Reading a minibinder interface on an Hsp90 ATPase activator-like domain

A tyrosine sits on one of the target's helices, a broad aromatic ring just ahead of a run of small alanine and glycine residues. The target is the Activator of Hsp90 ATPase homologue 1/2-like C-terminal domain-containing protein from Actinomycetes, and the binder is a helical protein of 86 residues. All structures and binding effects here are computed, not measured.

Target sequence: MTDATGATLTYTFGASPDAVFDAWTTPALFATWFGGSTNEVPVDSVALDARSGGTWAATMIVAEDMPEFHWRGEYVEVVRPNKLVLTMTDEPGDERELLTADFIAVDAGTELRFSQTGGNLTDEQYDYAAAGWRAAFETLDSLLAD

Starting binder: SEEEKEKYAEELKKFLKEAEEELEELRKKAKDDEEVRKFVKKVESFLEFIELKVENGDLDERQILELLFKLNIIIRLIARRMRKNQ

Computed backbone of the complex, before any changes:
Amino acid sequence: MTDATGATLTYTFGASPDAVFDAWTTPALFATWFGGSTNEVPVDSVALDARSGGTWAATMIVAEDMPEFHWRGEYVEVVRPNKLVLTMTDEPGDERELLTADFIAVDAGTELRFSQTGGNLTDEQYDYAAAGWRAAFETLDSLLAD
Amino acid sequence: SEEEKEKYAEELKKFLKEAEEELEELRKKAKDDEEVRKFVKKVESFLEFIELKVENGDLDERQILELLFKLNIIIRLIARRMRKNQ
Repeated sequence: MTDATGATLTYTFGASPDAVFDAWTTPALFATWFGGSTNEVPVDSVALDARSGGTWAATMIVAEDMPEFHWRGEYVEVVRPNKLVLTMTDEPGDERELLTADFIAVDAGTELRFSQTGGNLTDEQYDYAAAGWRAAFETLDSLLAD
Repeated sequence: SEEEKEKYAEELKKFLKEAEEELEELRKKAKDDEEVRKFVKKVESFLEFIELKVENGDLDERQILELLFKLNIIIRLIARRMRKNQ
């Protein structure tokens, strides 16, 4: 249990830790799953400098004629292929959220232990955030199985 | 599973209601702001679209999770707009 005030989930991928980690840190791969199956993430909007102190950015398009989300943050910790800690915000000046991803080798592939903390969300909204991440992880798992 | 699908469908209905309440609060706070009215109308139409998809009952578990994802993002948009109109 990483934090009682956020979203926490565990997801098992069929792919190796290196493959899953690469999908989080390679712009062309990240763009294919970060929005799940229905939200567009233009590949040319993705910038990932995956090193401690590096920055990241990606644009998400939820629907035509809706404002775009301009996600951005900094990598706090990068330990290939087992750990990423990064900040996230969609609004300059707001308090940054913290994402923690631990990629653990297991017999079936990779067990990702993931949390999102620090947002201005209610308990129910954190449950909804976890569902959103699960949808994105299911998209990634499907892509890596190809 | 059918049990998980029903759970997520109920969560989606609750989330839709919350989003509608937040959108109404935004409308009240900024009813004279033309850009806010345009935003509210667009979000309202999208929420109605999602509500109709839920009512049709043709969604599988994956589709319901994707709608929860979209709603989570939309709630963040509403909250962002609310903060800028204080």

The tyrosine is target Y128, and binder helix 1 rests against it. Helix 2 meets the target loop around M66. Helix 3 runs across the site, passing the target's G36 to N39 loop, a hydrophobic patch formed by M60, V62 and F69, and an acidic edge around D90. Each trial is compared with the reference, the best design so far.

Trial 1 introduces I73->L into the starting design and produces a predicted gain in binding. Both side chains pack from helix 3 onto target M60, V62 and F69, so the contacts do little to explain the difference. Leucine branches farther from the backbone and generally suits helices better, which may let it settle more comfortably on this patch. The edited design becomes the reference.

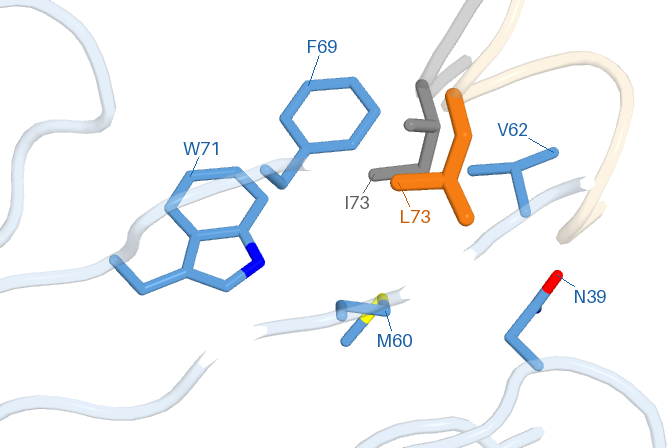
I73->L near target M60, V62 and F69, with the old side chain gray, the new one orange and target residues blue. Here and below, any dashes link polar atoms that lie close in one sampled model; the text follows the consensus of the predictions, so the two can differ.

In trial 2, K42->H + R83->Y appears to leave the modelled binder worse at binding. On helix 2, histidine packs on target D65 as lysine does. Near the end of helix 3, arginine forms a salt bridge with target D94, whereas tyrosine finds no steady partner. The lost charge pair is a plausible cause, but the edits are not separated, and neither is kept.

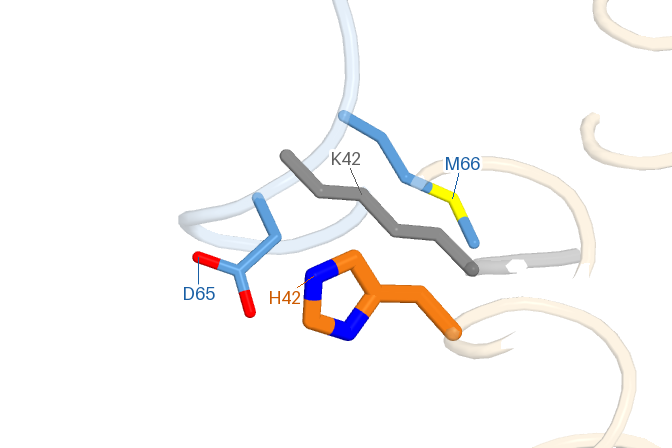
K42->H beside target D65 and M66.

If E66->L + K84->Y is made, as in trial 3, the binder is predicted to bind far worse. Binder E66, on helix 3, hydrogen bonds to target S37 and T38, including the S37 backbone. Leucine packs on target T38 and A135 but cannot supply those bonds, probably leaving the polar loop poorly satisfied. Tyrosine at 84 also gives up a salt bridge with target E91. The reference stands.

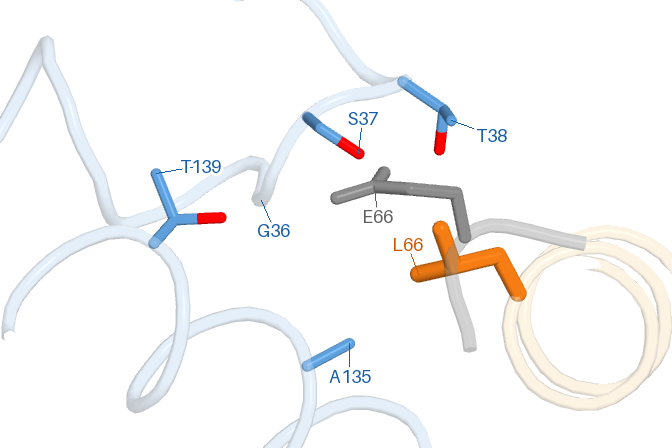
E66->L among target G36, S37, T38, A135 and T139.

For L68->Y in trial 4, the binding outlook is likely neutral. Leucine on helix 3 packs on target A131, and tyrosine keeps that contact while reaching target Y128. Elsewhere, binder K70 stops packing on target V62. There seems to be room for a ring, but an added contact need not improve the whole interface, and leucine stays.

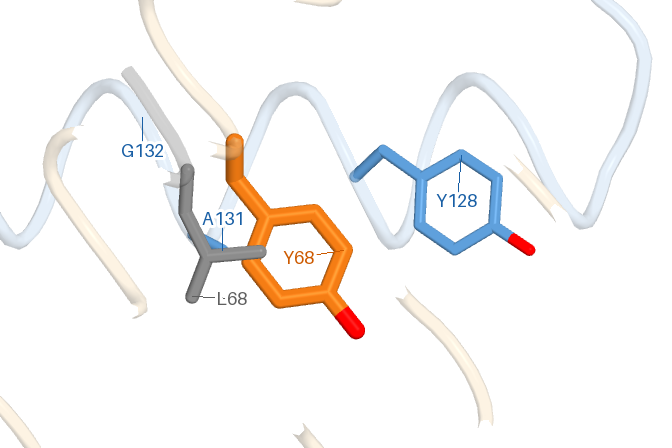
L68->Y near target Y128, A131 and G132.

If the binder takes on K70->T in trial 5, its predicted engagement is impaired. From helix 3, lysine hydrogen bonds to target N39 and to the backbone of target T38 and V62. Threonine keeps the N39 bond and the packing on V62 but loses the backbone bonds, presumably because it is too short to bridge the two loops. Lysine is retained.

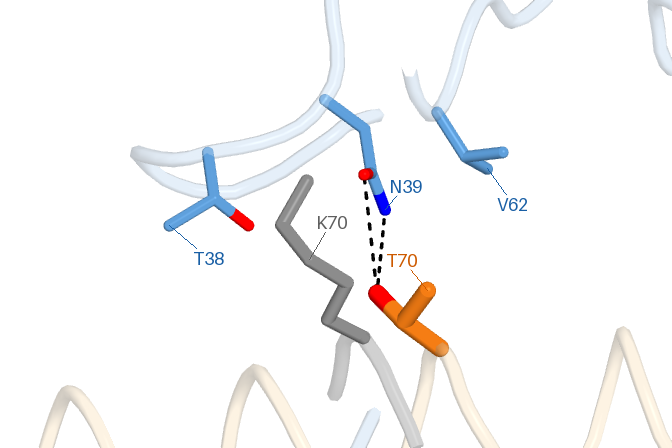
K70->T beside target T38, N39 and V62.

Following E18->K + K84->I in trial 6, predicted binding is essentially unaltered. On helix 1, glutamate lies near the like charge of target E124, while lysine forms a salt bridge with it and packs on target Y128. Isoleucine at 84, however, loses the salt bridge to target E91. The effects may cancel, or both may be small. Neither edit is carried forward.

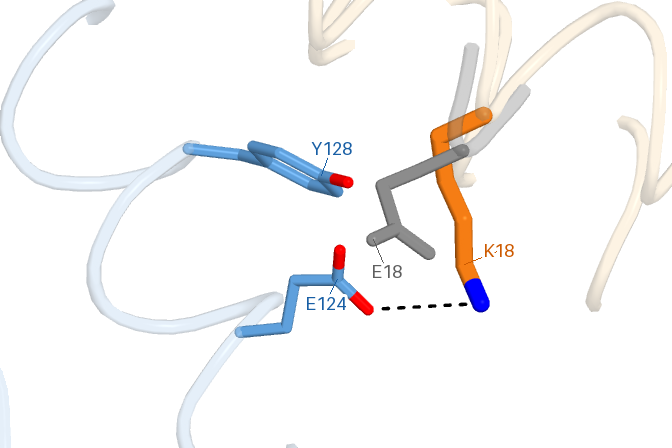
E18->K near target E124 and Y128.

Trial 7 introduces K70->N into the reference and produces a predicted loss in binding. Like threonine, asparagine holds on to target N39 and V62 but misses the backbone bonds to T38 and V62. Binder L73 also slips off target M60 and V62 toward W71. Polarity alone seems insufficient at 70, where lysine's reach and charged tip probably matter. The edit is dropped.

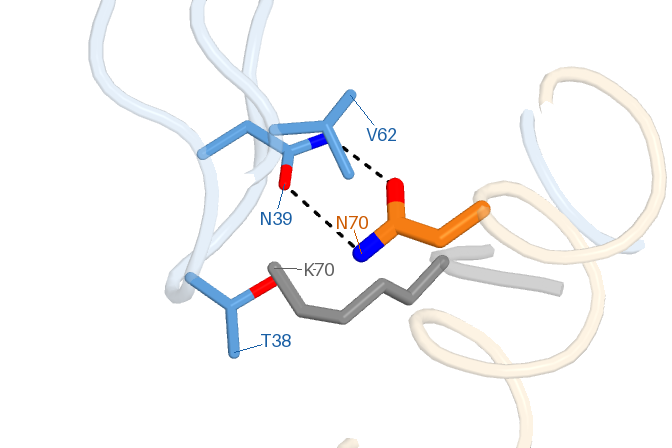
K70->N beside target T38, N39 and V62.

In trial 8, the model suggests that L73->T leaves the binder worse at binding. Threonine gains a hydrogen bond to target N39 and still packs on target V62 and F69, but no longer reaches M60. Binder E66 also loses some of its bonds to the target's S37 and T38. A small polar group is apparently a poor substitute for covering the hydrophobic patch, so leucine remains.

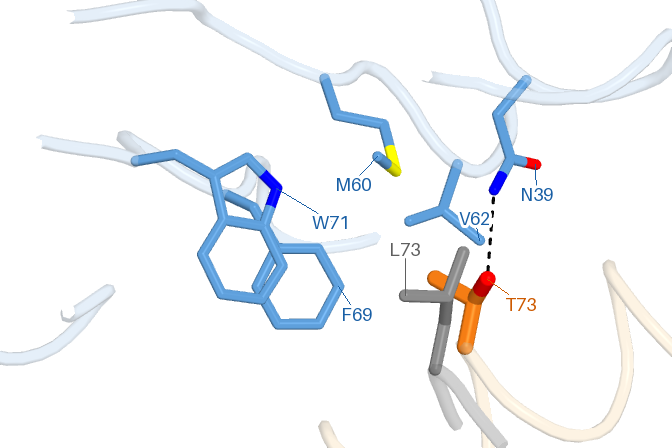
L73->T among target N39, M60, V62, F69 and W71.

If E66->D + K70->P is made, as in trial 9, the binder is expected to bind far worse. Aspartate, one carbon shorter than glutamate, keeps only its bond to the side chain of target S37. Proline hardly grazes target T38, N39 and V62, and its missing backbone NH may also disrupt helix 3. Both holds on the target loop weaken together, so their shares of the loss are unknown. Both edits are discarded.

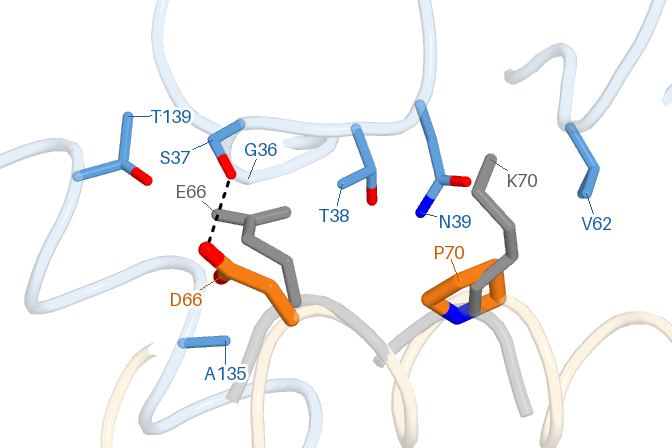
E66->D + K70->P near target S37, T38, N39 and V62.

For L77->K in trial 10, the binding outlook is likely negative. Leucine on helix 3 packs on target P67 and F69. Lysine keeps F69, hydrogen bonds to the backbone of target E68 and forms salt bridges with target D90 and E91, but it leaves P67 and the binder shifts on the target. Binder R76 and R80 already serve those acids, so more charge may not repay the lost packing. Leucine is kept.

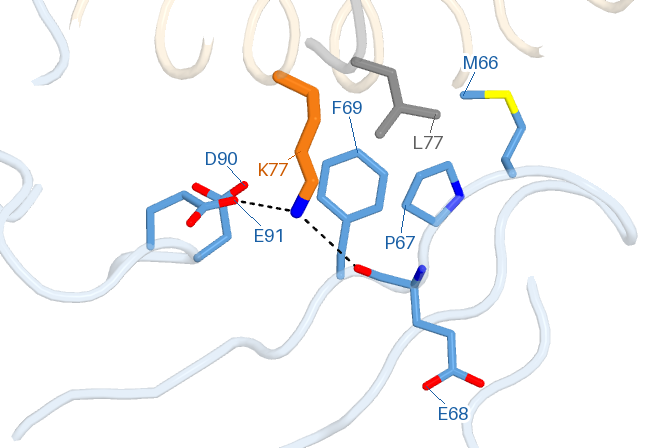
L77->K near target P67, E68, F69, D90 and E91.

If the binder takes on F15->Q in trial 11, its engagement is predicted to be preserved. Glutamine on helix 1 packs on target Y128 as phenylalanine does, and binder E18 gains a hydrogen bond to that tyrosine. An aromatic partner therefore looks unnecessary at 15. With no clear gain, the reference is unchanged.

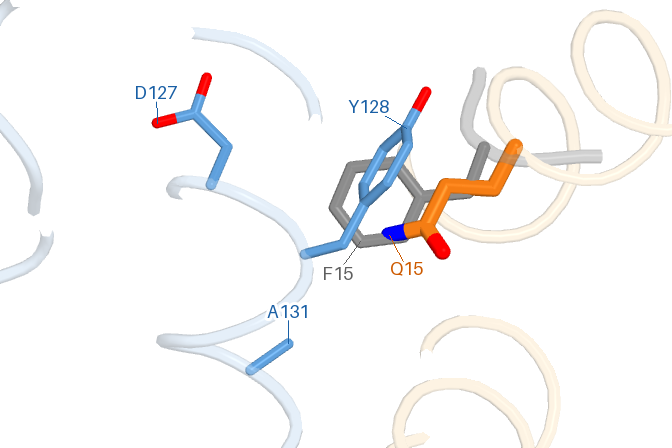
F15->Q near target D127, Y128 and A131.

Following L73->E + L77->F in trial 12, predicted binding is greatly reduced. The model cannot place the binder reliably, so there are no new contacts to interpret. The leucines being replaced cover target M60, V62, P67 and F69. Burying a carboxylate there would probably be costly, and phenylalanine might crowd the surface, but neither idea is tested alone. Both leucines stay.

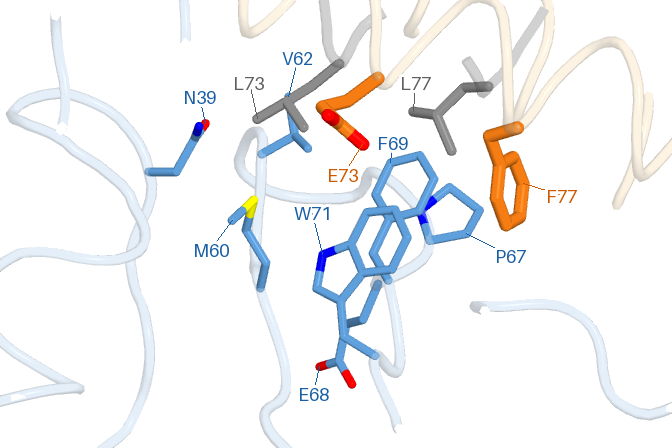
L73->E + L77->F near target M60, V62, P67 and F69.

Trial 13 introduces F15->Q + L68->M and produces a predicted gain in binding. Position 15 still packs on target Y128 and position 68 on target A131, so the contacts offer no obvious explanation. Since F15->Q alone is neutral, methionine probably makes the difference, by itself or in concert with glutamine. Its flexible, unbranched chain may fit the target helix better than leucine or tyrosine. Both edits enter the reference.

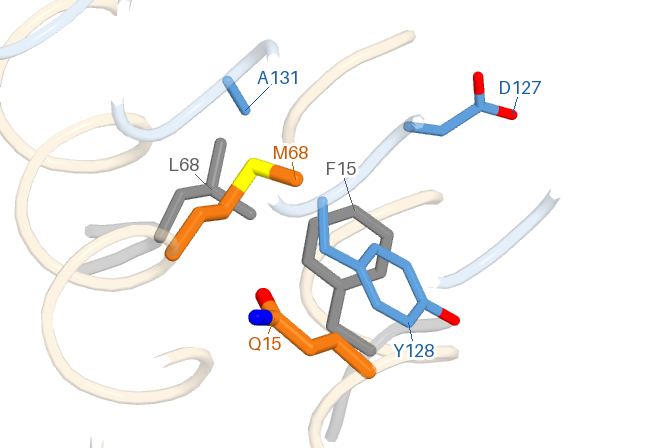
F15->Q + L68->M near target D127, Y128 and A131.

In trial 14, K42->E + F46->N appears to leave the modelled binder no better or worse at binding. Position 42 moves its packing from target M66 to D65. At 46, phenylalanine's contact with target A63 gives way to asparagine's hydrogen bond with D65 and packing on M66. This part of helix 2 seems tolerant, although offsetting effects are possible. The pair is not adopted.

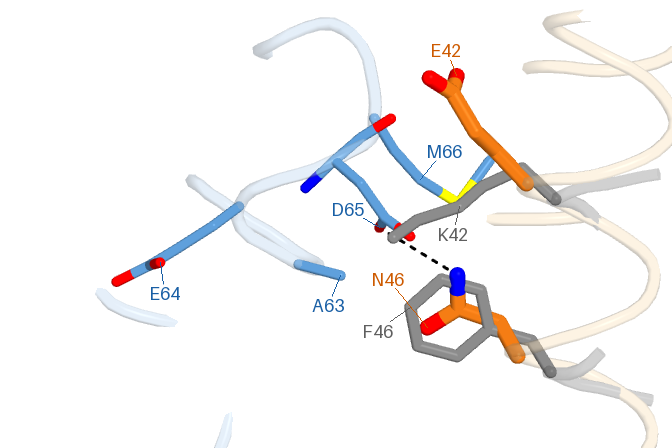
K42->E + F46->N along target A63, E64, D65 and M66.

If E11->M + F69->L is made, as in trial 15, the binder is predicted to bind better. On helix 1, glutamate only brushes target Y128, whereas methionine packs on it and on D127. On helix 3, leucine keeps phenylalanine's contacts with target G132 and A135 but gives up G35, G36 and M60. Binder Y8, E18 and M68 also gain packing on target A131, Q125 and Y128, respectively. The binder may now sit closer against that helix, though neither edit can be credited alone. This design becomes the reference.

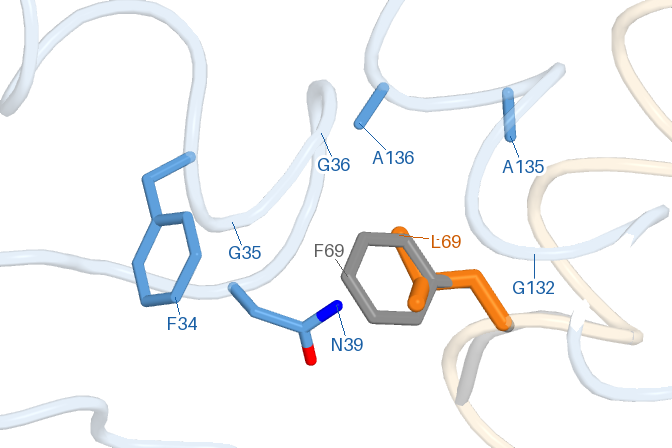
F69->L on the binder, near target G35, G36, G132 and A135.

For Q15->I in trial 16, the binding outlook is likely negative. Isoleucine still packs on target Y128, but binder M68 loses its contact with that ring, N72 its bond to the Y128 backbone, and E18 its packing on target Q125. Phenylalanine and glutamine fare alike here in an earlier reference, so the trouble is probably isoleucine's branching next to the backbone rather than its hydrophobicity. Glutamine stays.

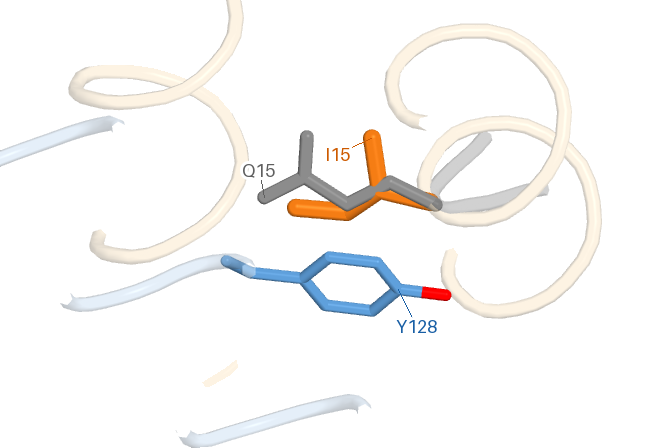
Q15->I beside target Y128.

The best design overall is that of trial 15, which carries E11->M + F15->Q + L68->M + F69->L + I73->L. It is predicted to bind far better than the starting design, with a confidently modelled interface.

Final binder: SEEEKEKYAEMLKKQLKEAEEELEELRKKAKDDEEVRKFVKKVESFLEFIELKVENGDLDERQILELMLKLNLIIRLIARRMRKNQ

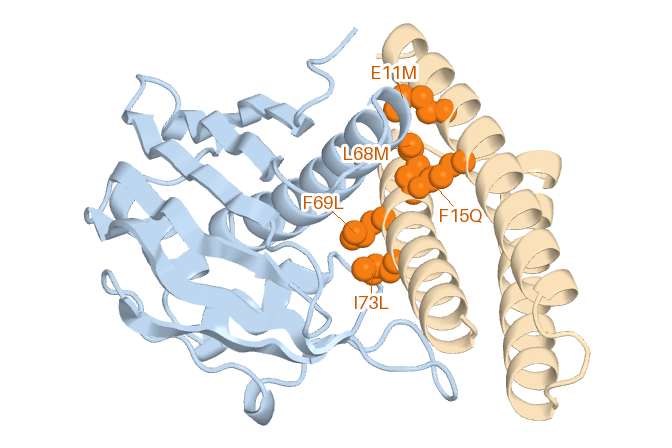
The whole final complex, with the target pale blue, the binder pale orange and side chains that differ from the start as orange spheres.

The predictions favor a binder whose helix 3 carries the interface. They favor glutamate at binder position 66 and lysine at 70, long polar side chains that reach the target backbone around S37, T38 and V62. They favor leucines at 73 and 77 over the patch formed by target M60, V62, P67 and F69. Binder R76, R80 and R83 pair with the target's acidic edge in the final model, though none is tested alone.

Along the target's Y128 helix, the favored combination is flexible methionines at binder positions 11 and 68, glutamine at 15 and leucine at 69. Positions 42 and 46 appear more forgiving. The changes to avoid are shortening 66 or 70, removing their hydrogen bonding groups, putting proline into helix 3, placing polar or charged residues at 73 or 77, and using isoleucine at 15. In these models, a new hydrogen bond or salt bridge does not make up for disturbed packing on the hydrophobic patch.